A binder at this site on transcription initiation factor IIF subunit alpha, from flowering plants (Mesangiospermae), has to cover exposed nonpolar groups while satisfying the amides and charges around them. The target's L42, A45, P46, Y87 and V89 offer surface to pack against, with N44, D51, K78, Q80, N83 and D92 as polar neighbors. All structures and binding effects described here were computed, and none was measured.

Target sequence, possibly a single domain: MPPRGTQSSSRPGSTSGTPSSRAGSTSAAGPVTEEEIRAVLLQNAPVTTQDLVAKFKARLKSPEDKNAFAAILRRISKIQKTNGPNYVVLRDK

Starting nanobody: EVQLVESGGGLVQAGGSLRLFCAASGFTSSNSAMAWLRQAPGKRREWVALITPEDDQLYADSVKDRFTISRDNAKNTVSLQMNSLKPEDTAIYFCARRDPDGKSLWGQGTQVTVSS

The two are predicted to dock like this:
């Protein structure tokens, strides 16, 4: 005769969601890179200066991050002035 | 209903010329920045030329002095005159409306092939 076990009423609480880490999120939260700026300008160029800054605004909080961003832009891009908004285009070098 | 249709592509010898046209419908193209972009096989799409609502023209360095963007407001069209064509100009050419937030409306593209 197989014995019938008495079911224990002790149970751990419900399973909550496991936090997950995302390497992409950490990379996206770091300093803006030259390759990221190149990708935006290749895909969306010519883009206005306002729109370009808006795309990276969340990552341009400190003066150091802003200065690094500006330094990259000065090196890889040029400003095209118009009678309306100014545009950013990649340098052909 | 809102669309861009490119035309004028084809096969041309190096050193030759070709004129592309972009017909806009469903909106007034002169109220927007309008652009030409191109994509060669295995490469990323790159901008070529832009004309602003203020009639300013911008060009990529690789095409400056060879290509001319223009607009015919009566026909609601944008054109790209391409002179001194090189094999590296071979690509699908797209007309685009550039919206202020960086979004774009795209046409279907027209193939340009420059033989050496």

Numbering is sequential along each chain, without an antibody scheme. The starting nanobody met the target with CDR2, CDR3 and framework residues, including W47 against the target's A45, P46 and V89. Every mutation below was in the binder and was made on the current lead.

## Round 1: positions 33 and 98

The mutations were A to F at position 33 in CDR1 and R to K at position 98 in CDR3. A33 had grazed the target's Y87, while R98 lay against N44 and hydrogen-bonded to its backbone. The variant was predicted to bind worse and could not be placed reliably. A phenyl ring may have crowded Y87, though neither mutation was tested alone.

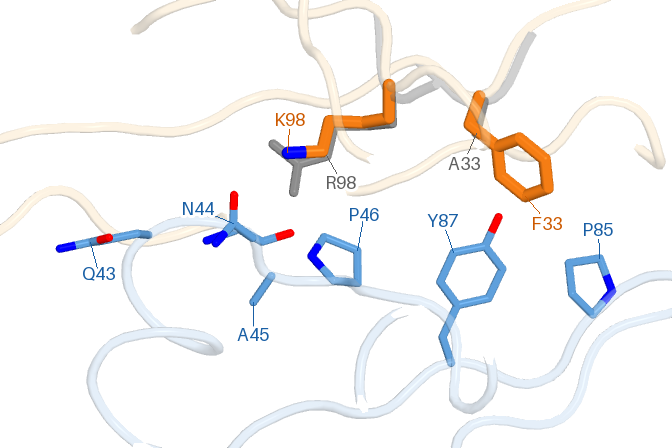
R98K and A33F laid onto the earlier pose near target N44, P46 and Y87, with old side chains gray, new ones orange and target residues blue. Only one of the repeated predictions is pictured each time, with dashes for its possible hydrogen bonds; the description keeps to bonds found in a majority of the models.

## Round 2: positions 54 and 98

E to G at position 54 removed a CDR2 side chain resting on the target's N83, and R to H at position 98 replaced the partner of N44. The modelled interface was about as good as the current lead's, which was retained. G54 had no lasting contact, but H98 met the target's P46 and T48 and hydrogen-bonded to D51. The pose shifted, with binder A33, A35 and L37 gaining contacts as W47 and L58 lost some, apparently an even trade.

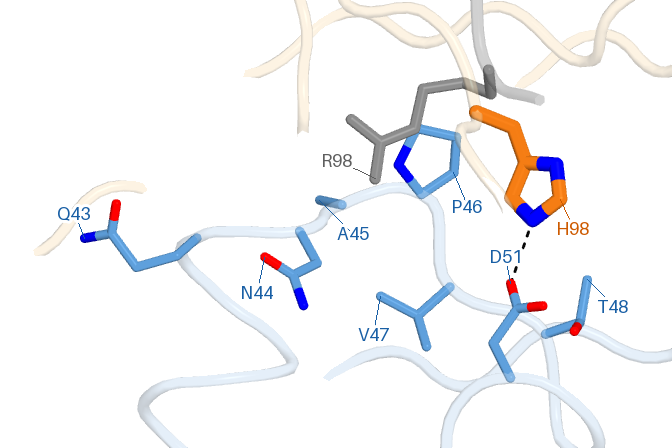
R98H with target N44, P46, T48 and D51.

## Round 3: positions 98 and 101

R to M at position 98 gave up the hydrogen bond to the target's N44, and D to N at position 101 neutralized a CDR3 acid that brushed D51. With both in place, predicted binding stayed level, and neither was kept. M98 packed against the target's A45, while N101 found no regular partner. The arginine's hydrogen bond therefore seemed replaceable.

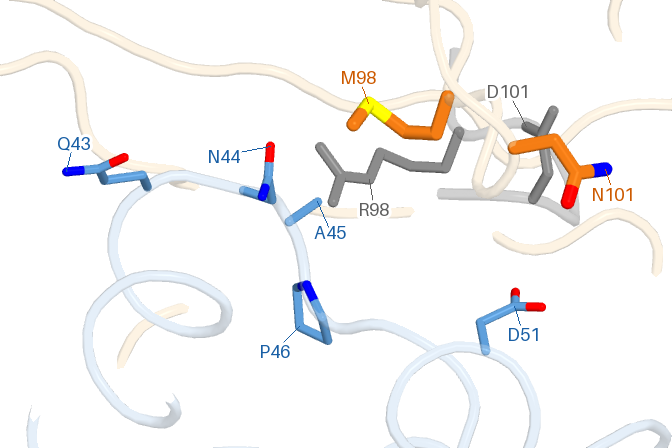
R98M and D101N with target N44, A45 and D51.

## Round 4: positions 50 and 100

Next came L to R at position 50 in CDR2 and P to T at position 100 in CDR3. L50 had sat against the target's P46 and Y87, and P100 had only skimmed D51. In the model, the pair appeared to compromise binding, leaving no dependable pose. A charge against those rings could be costly, as could loosening CDR3 by removing its proline.

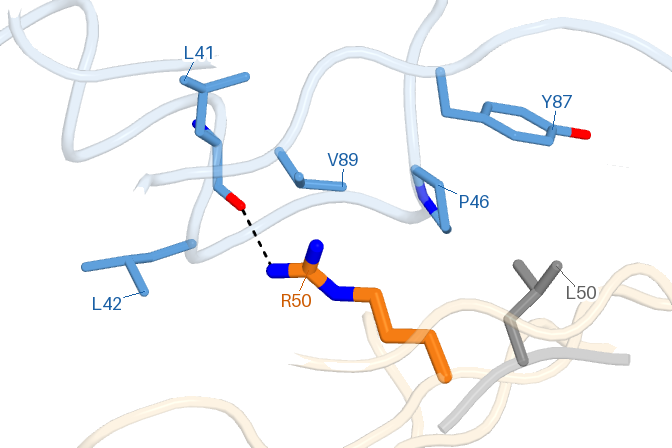
L50R with target P46, Y87 and V89.

## Round 5: positions 54 and 58

E to L at position 54 altered the contact with the target's N83. L to K at position 58, also in CDR2, replaced a leucine lying on Q80 and Y87. Together they yielded a much looser predicted binder, with no trustworthy placement. Leucine beside a polar loop and a charge on a packing surface were both plausible liabilities.

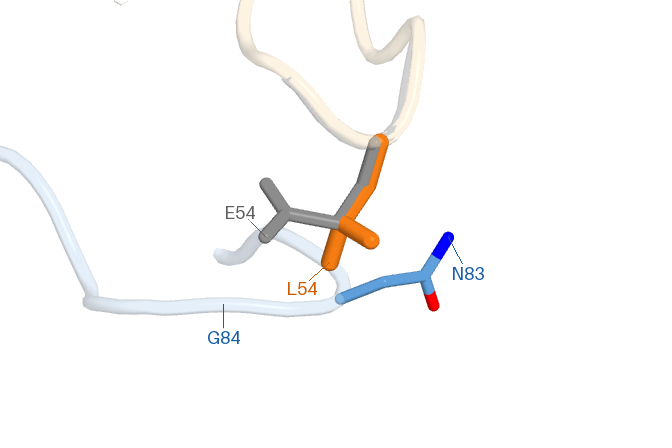
E54L laid onto the earlier pose, with target N83 and G84.

## Round 6: positions 50 and 54

L to Q at position 50 changed the residue covering the target's P46 and Y87, and E to D at position 54 shortened the acid beside N83. This variant was expected to bind worse, and its pose was uncertain. Both polar replacements of L50 had now accompanied losses, suggesting that those rings prefer hydrocarbon, although each came with another mutation.

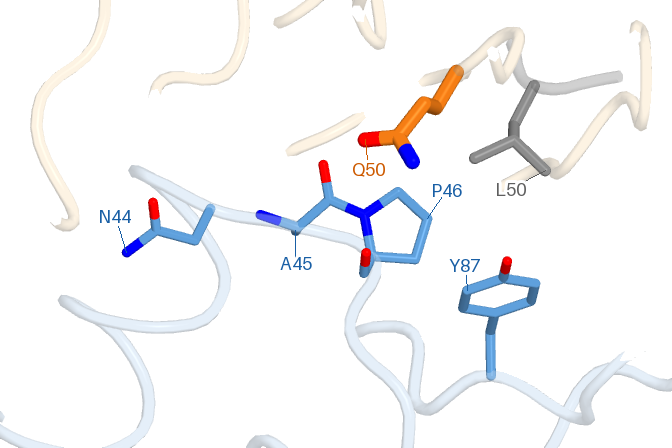
L50Q with target P46 and Y87.

## Round 7: positions 98 and 101

R to K at position 98, the partner of the target's N44, was combined with D to G at position 101, on the fringe of D51. The computed interface was likely better, and the variant became the current lead. K98 kept the hydrogen bond to N44's backbone, and G101's backbone now bonded to D51. Glycine may have let the main chain approach while removing a repelling acid. The tolerance of lysine here also made F33 the likelier problem in round 1.

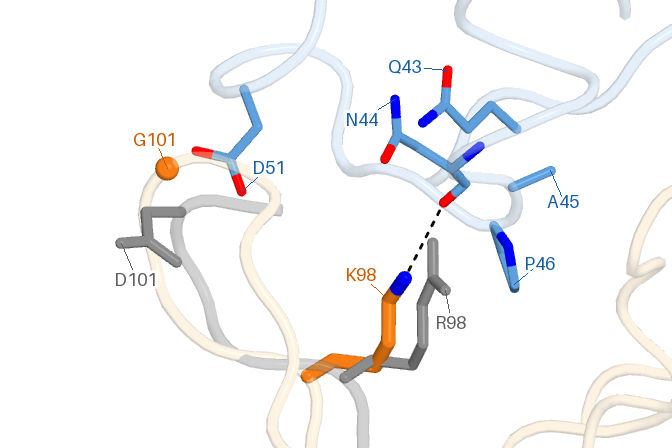
R98K and D101G with target N44 and D51.

## Round 8: positions 56 and 101

The mutations were D to S at position 56 in CDR2 and G to E at position 101. D56 had touched the target's T82 and N83, hydrogen-bonding to both backbone and side chain of N83, while G101 bonded to D51. With these in place, predicted binding fell. S56 retained T82 and the backbone bond but lost N83's side chain, and E101 hardly reached D51. Lost hydrogen bonds and a restored acid near D51 probably outweighed binder T52's new contact with T82.

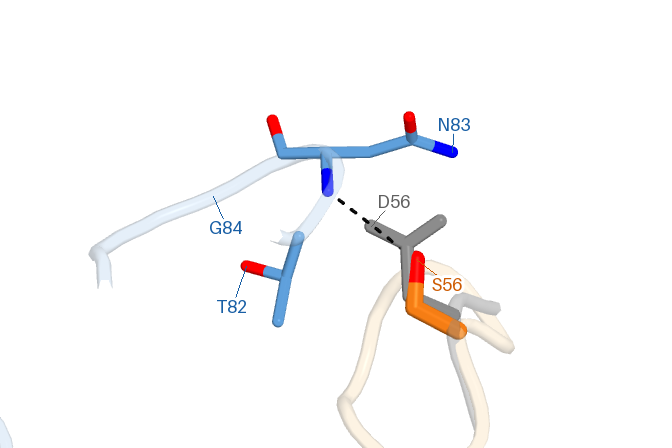
D56S with target T82, N83 and G84.

## Round 9: positions 54 and 58

E to L at position 54, beside the target's N83, was paired with L to Y at position 58, over Q80 and Y87. The calculations pointed to severely compromised binding, without a credible pose. Leucine at 54 was shared with round 5, making it a suspect, but the tyrosine could not be cleared.

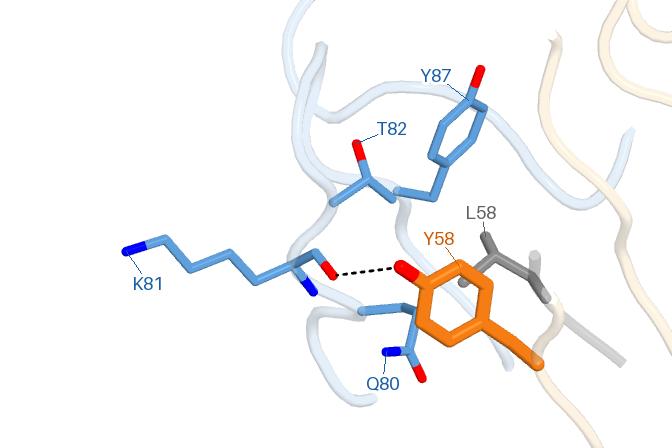
L58Y with target Q80, T82 and Y87.

## Round 10: positions 34 and 99

M to T at position 34 changed a CDR1 residue with no regular target contact, and D to L at position 99 changed a CDR3 acid just within reach of D51. They yielded a tighter predicted binder, which became the current lead. Neither new residue held a contact, but the pose moved. Binder A33 settled on the target's P46 and Y87, and A35 on P46, while W47 left A45 and P46, and L58 left Y87. Removing another acid near D51 may have helped, though the contacts alone did not explain the gain.

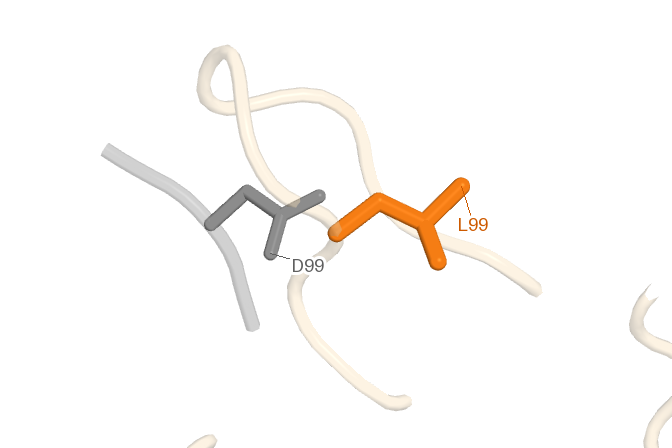
D99L, with no target residue close enough to be drawn.

## Round 11: positions 54 and 58

E to G at position 54 removed the side chain touching the target's N83, and L to F at position 58 enlarged one now resting only on Q80. The variant was predicted to bind better, and both mutations were carried forward. F58 spanned the target's Q80 and T82, while G54 made no lasting contact. Binder T52 and D56 left T82, and D56 lost its bond to N83's backbone. The broader ring plausibly compensated, perhaps helped by glycine's flexibility.

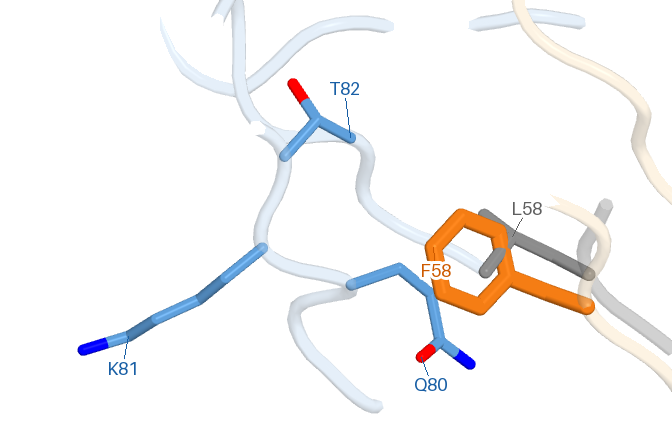
L58F with target Q80, K81 and T82.

## Round 12: positions 34 and 98

T to M at position 34 restored the original residue where threonine grazed the target's P46. K to Q at position 98 replaced a lysine that by now lay on P46 and formed a salt bridge with D51. The modelled interface was far worse than the current lead's. M34 still grazed P46, and Q98 kept P46 and hydrogen-bonded to Y87. Binder G102 gained a backbone bond to D51, while L37 left the target's L42. The missing salt bridge seemed the likeliest cost.

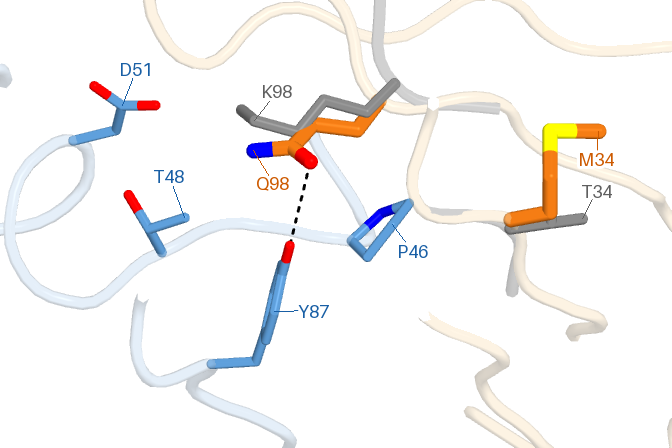
K98Q and T34M with target P46, D51 and Y87.

## Round 13: positions 96 and 98

A to Y at position 96 enlarged a CDR3 residue that lightly touched the target's A45 and P46, and K to F at position 98 replaced the partner of P46 and D51. Predicted binding fell sharply, and no convincing pose emerged. The rings may have overfilled the space around P46, and phenylalanine offered D51 no charge.

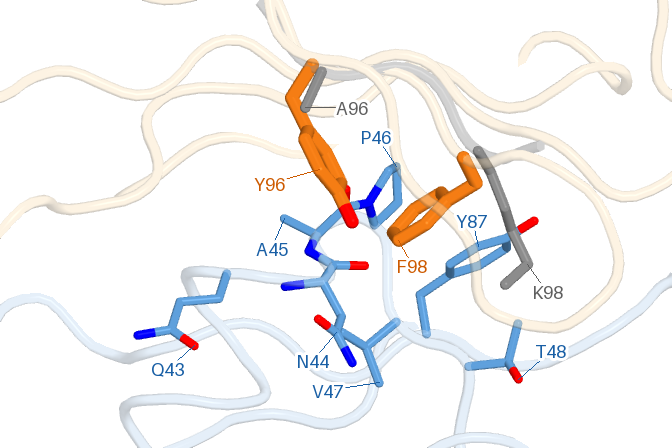
K98F and A96Y laid onto the earlier pose, with target A45, P46 and T48.

## Round 14: positions 58 and 104

F to Q at position 58 replaced the ring on the target's Q80 and T82. S to T at position 104 changed a CDR3 serine that touched N44 and hydrogen-bonded to the backbone of N44 and A45. In the model, the pair appeared to weaken binding greatly. T104 preserved those contacts, whereas Q58 reached only Q80, leaving T82 to binder T52. That implicated the lost ring, although threonine's extra methyl could have contributed.

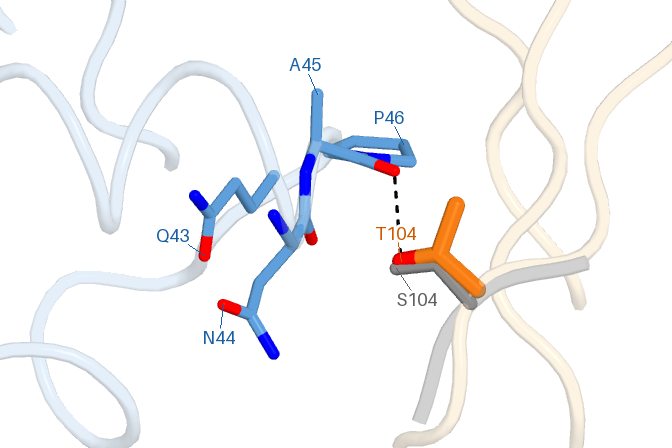
S104T with target N44 and A45.

## Round 15: positions 58 and 98

F to W at position 58 enlarged the ring over the target's Q80 and T82, and K to Y at position 98 replaced the lysine against P46 and D51. They yielded a far looser predicted binder. W58 traded T82 for V89, and Y98 lay on P46 and T48 with only a hydrogen bond to D51. Binder W47 gained contacts, but L37 left L42, D61 lost its salt bridge with K78, and S62 lost a hydrogen bond to D92. Extra packing apparently could not repay the lost charge pairs.

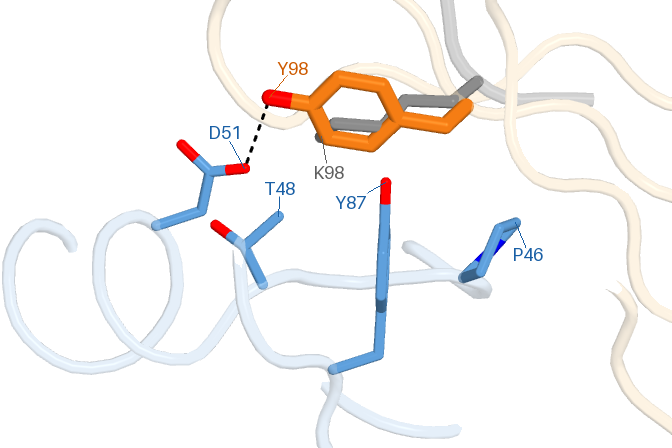
K98Y with target P46, T48 and D51.

## Round 16: positions 34 and 98

T to L at position 34 changed the residue grazing the target's P46, and K to R at position 98 exchanged the base paired with D51. The variant was predicted to bind about the same, so the current lead stood. L34 barely met P46, and R98 kept both P46 and the salt bridge while adding T48. Binder L37 again left L42, so that loss alone was unlikely to explain rounds 12 and 15. Positive charge at 98 seemed to matter more.

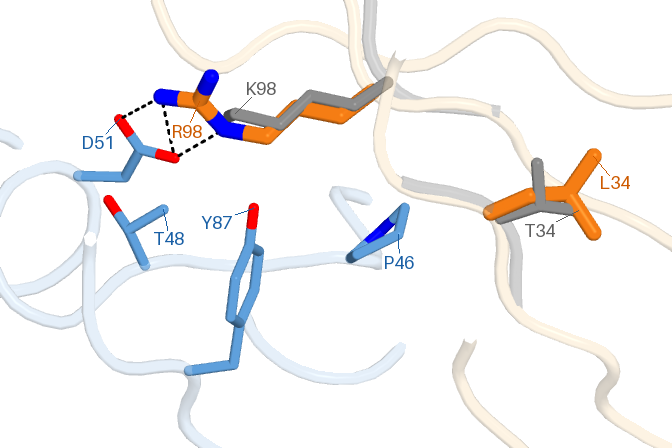
K98R and T34L with target P46, T48 and D51.

## What this target wants

The best design came from round 11 and carried T34, G54, F58, K98, L99 and G101. It was predicted to bind far better than the starting nanobody, with moderate confidence in its interface.

Final sequence: EVQLVESGGGLVQAGGSLRLFCAASGFTSSNSATAWLRQAPGKRREWVALITPGDDQFYADSVKDRFTISRDNAKNTVSLQMNSLKPEDTAIYFCARKLPGGKSLWGQGTQVTVSS

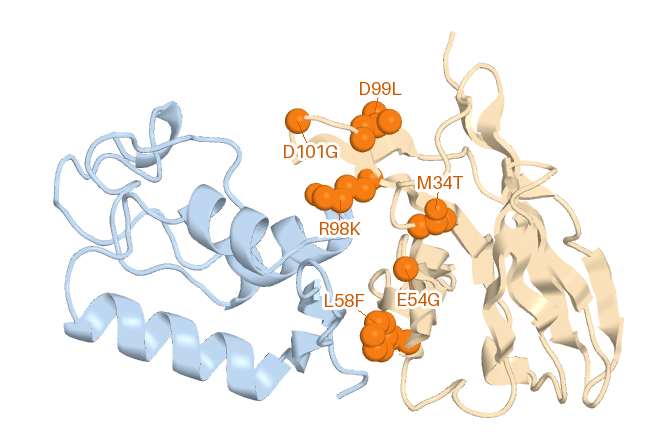
The final complex, with the target pale blue, the binder pale orange and side chains that differ from the start as orange spheres.

The predictions favor compact nonpolar residues, binder A33 and L50, against the target's P46 and Y87, and phenylalanine at 58 across Q80 and T82. At 98 they favor lysine or arginine paired with D51, although neutral residues were tolerated before the pose changed in round 10. Nearby positions 99 and 101 did best without acids, and glycine suited 54.

The final model also used binder S104 to hydrogen-bond to the backbone of N44 and A45, and framework L37, W47 and W106 to cover L42, A45 and V89. Binder R44 and D61 formed salt bridges with the target's E35 and K78, and S62 bonded to D92.

The predictions argue against polar residues at 50 and 58, large rings at 33 and 96, tryptophan at 58, leucine at 54, and losing the charge at 98 once it meets D51. Because every round paired mutations, these preferences remain inferences.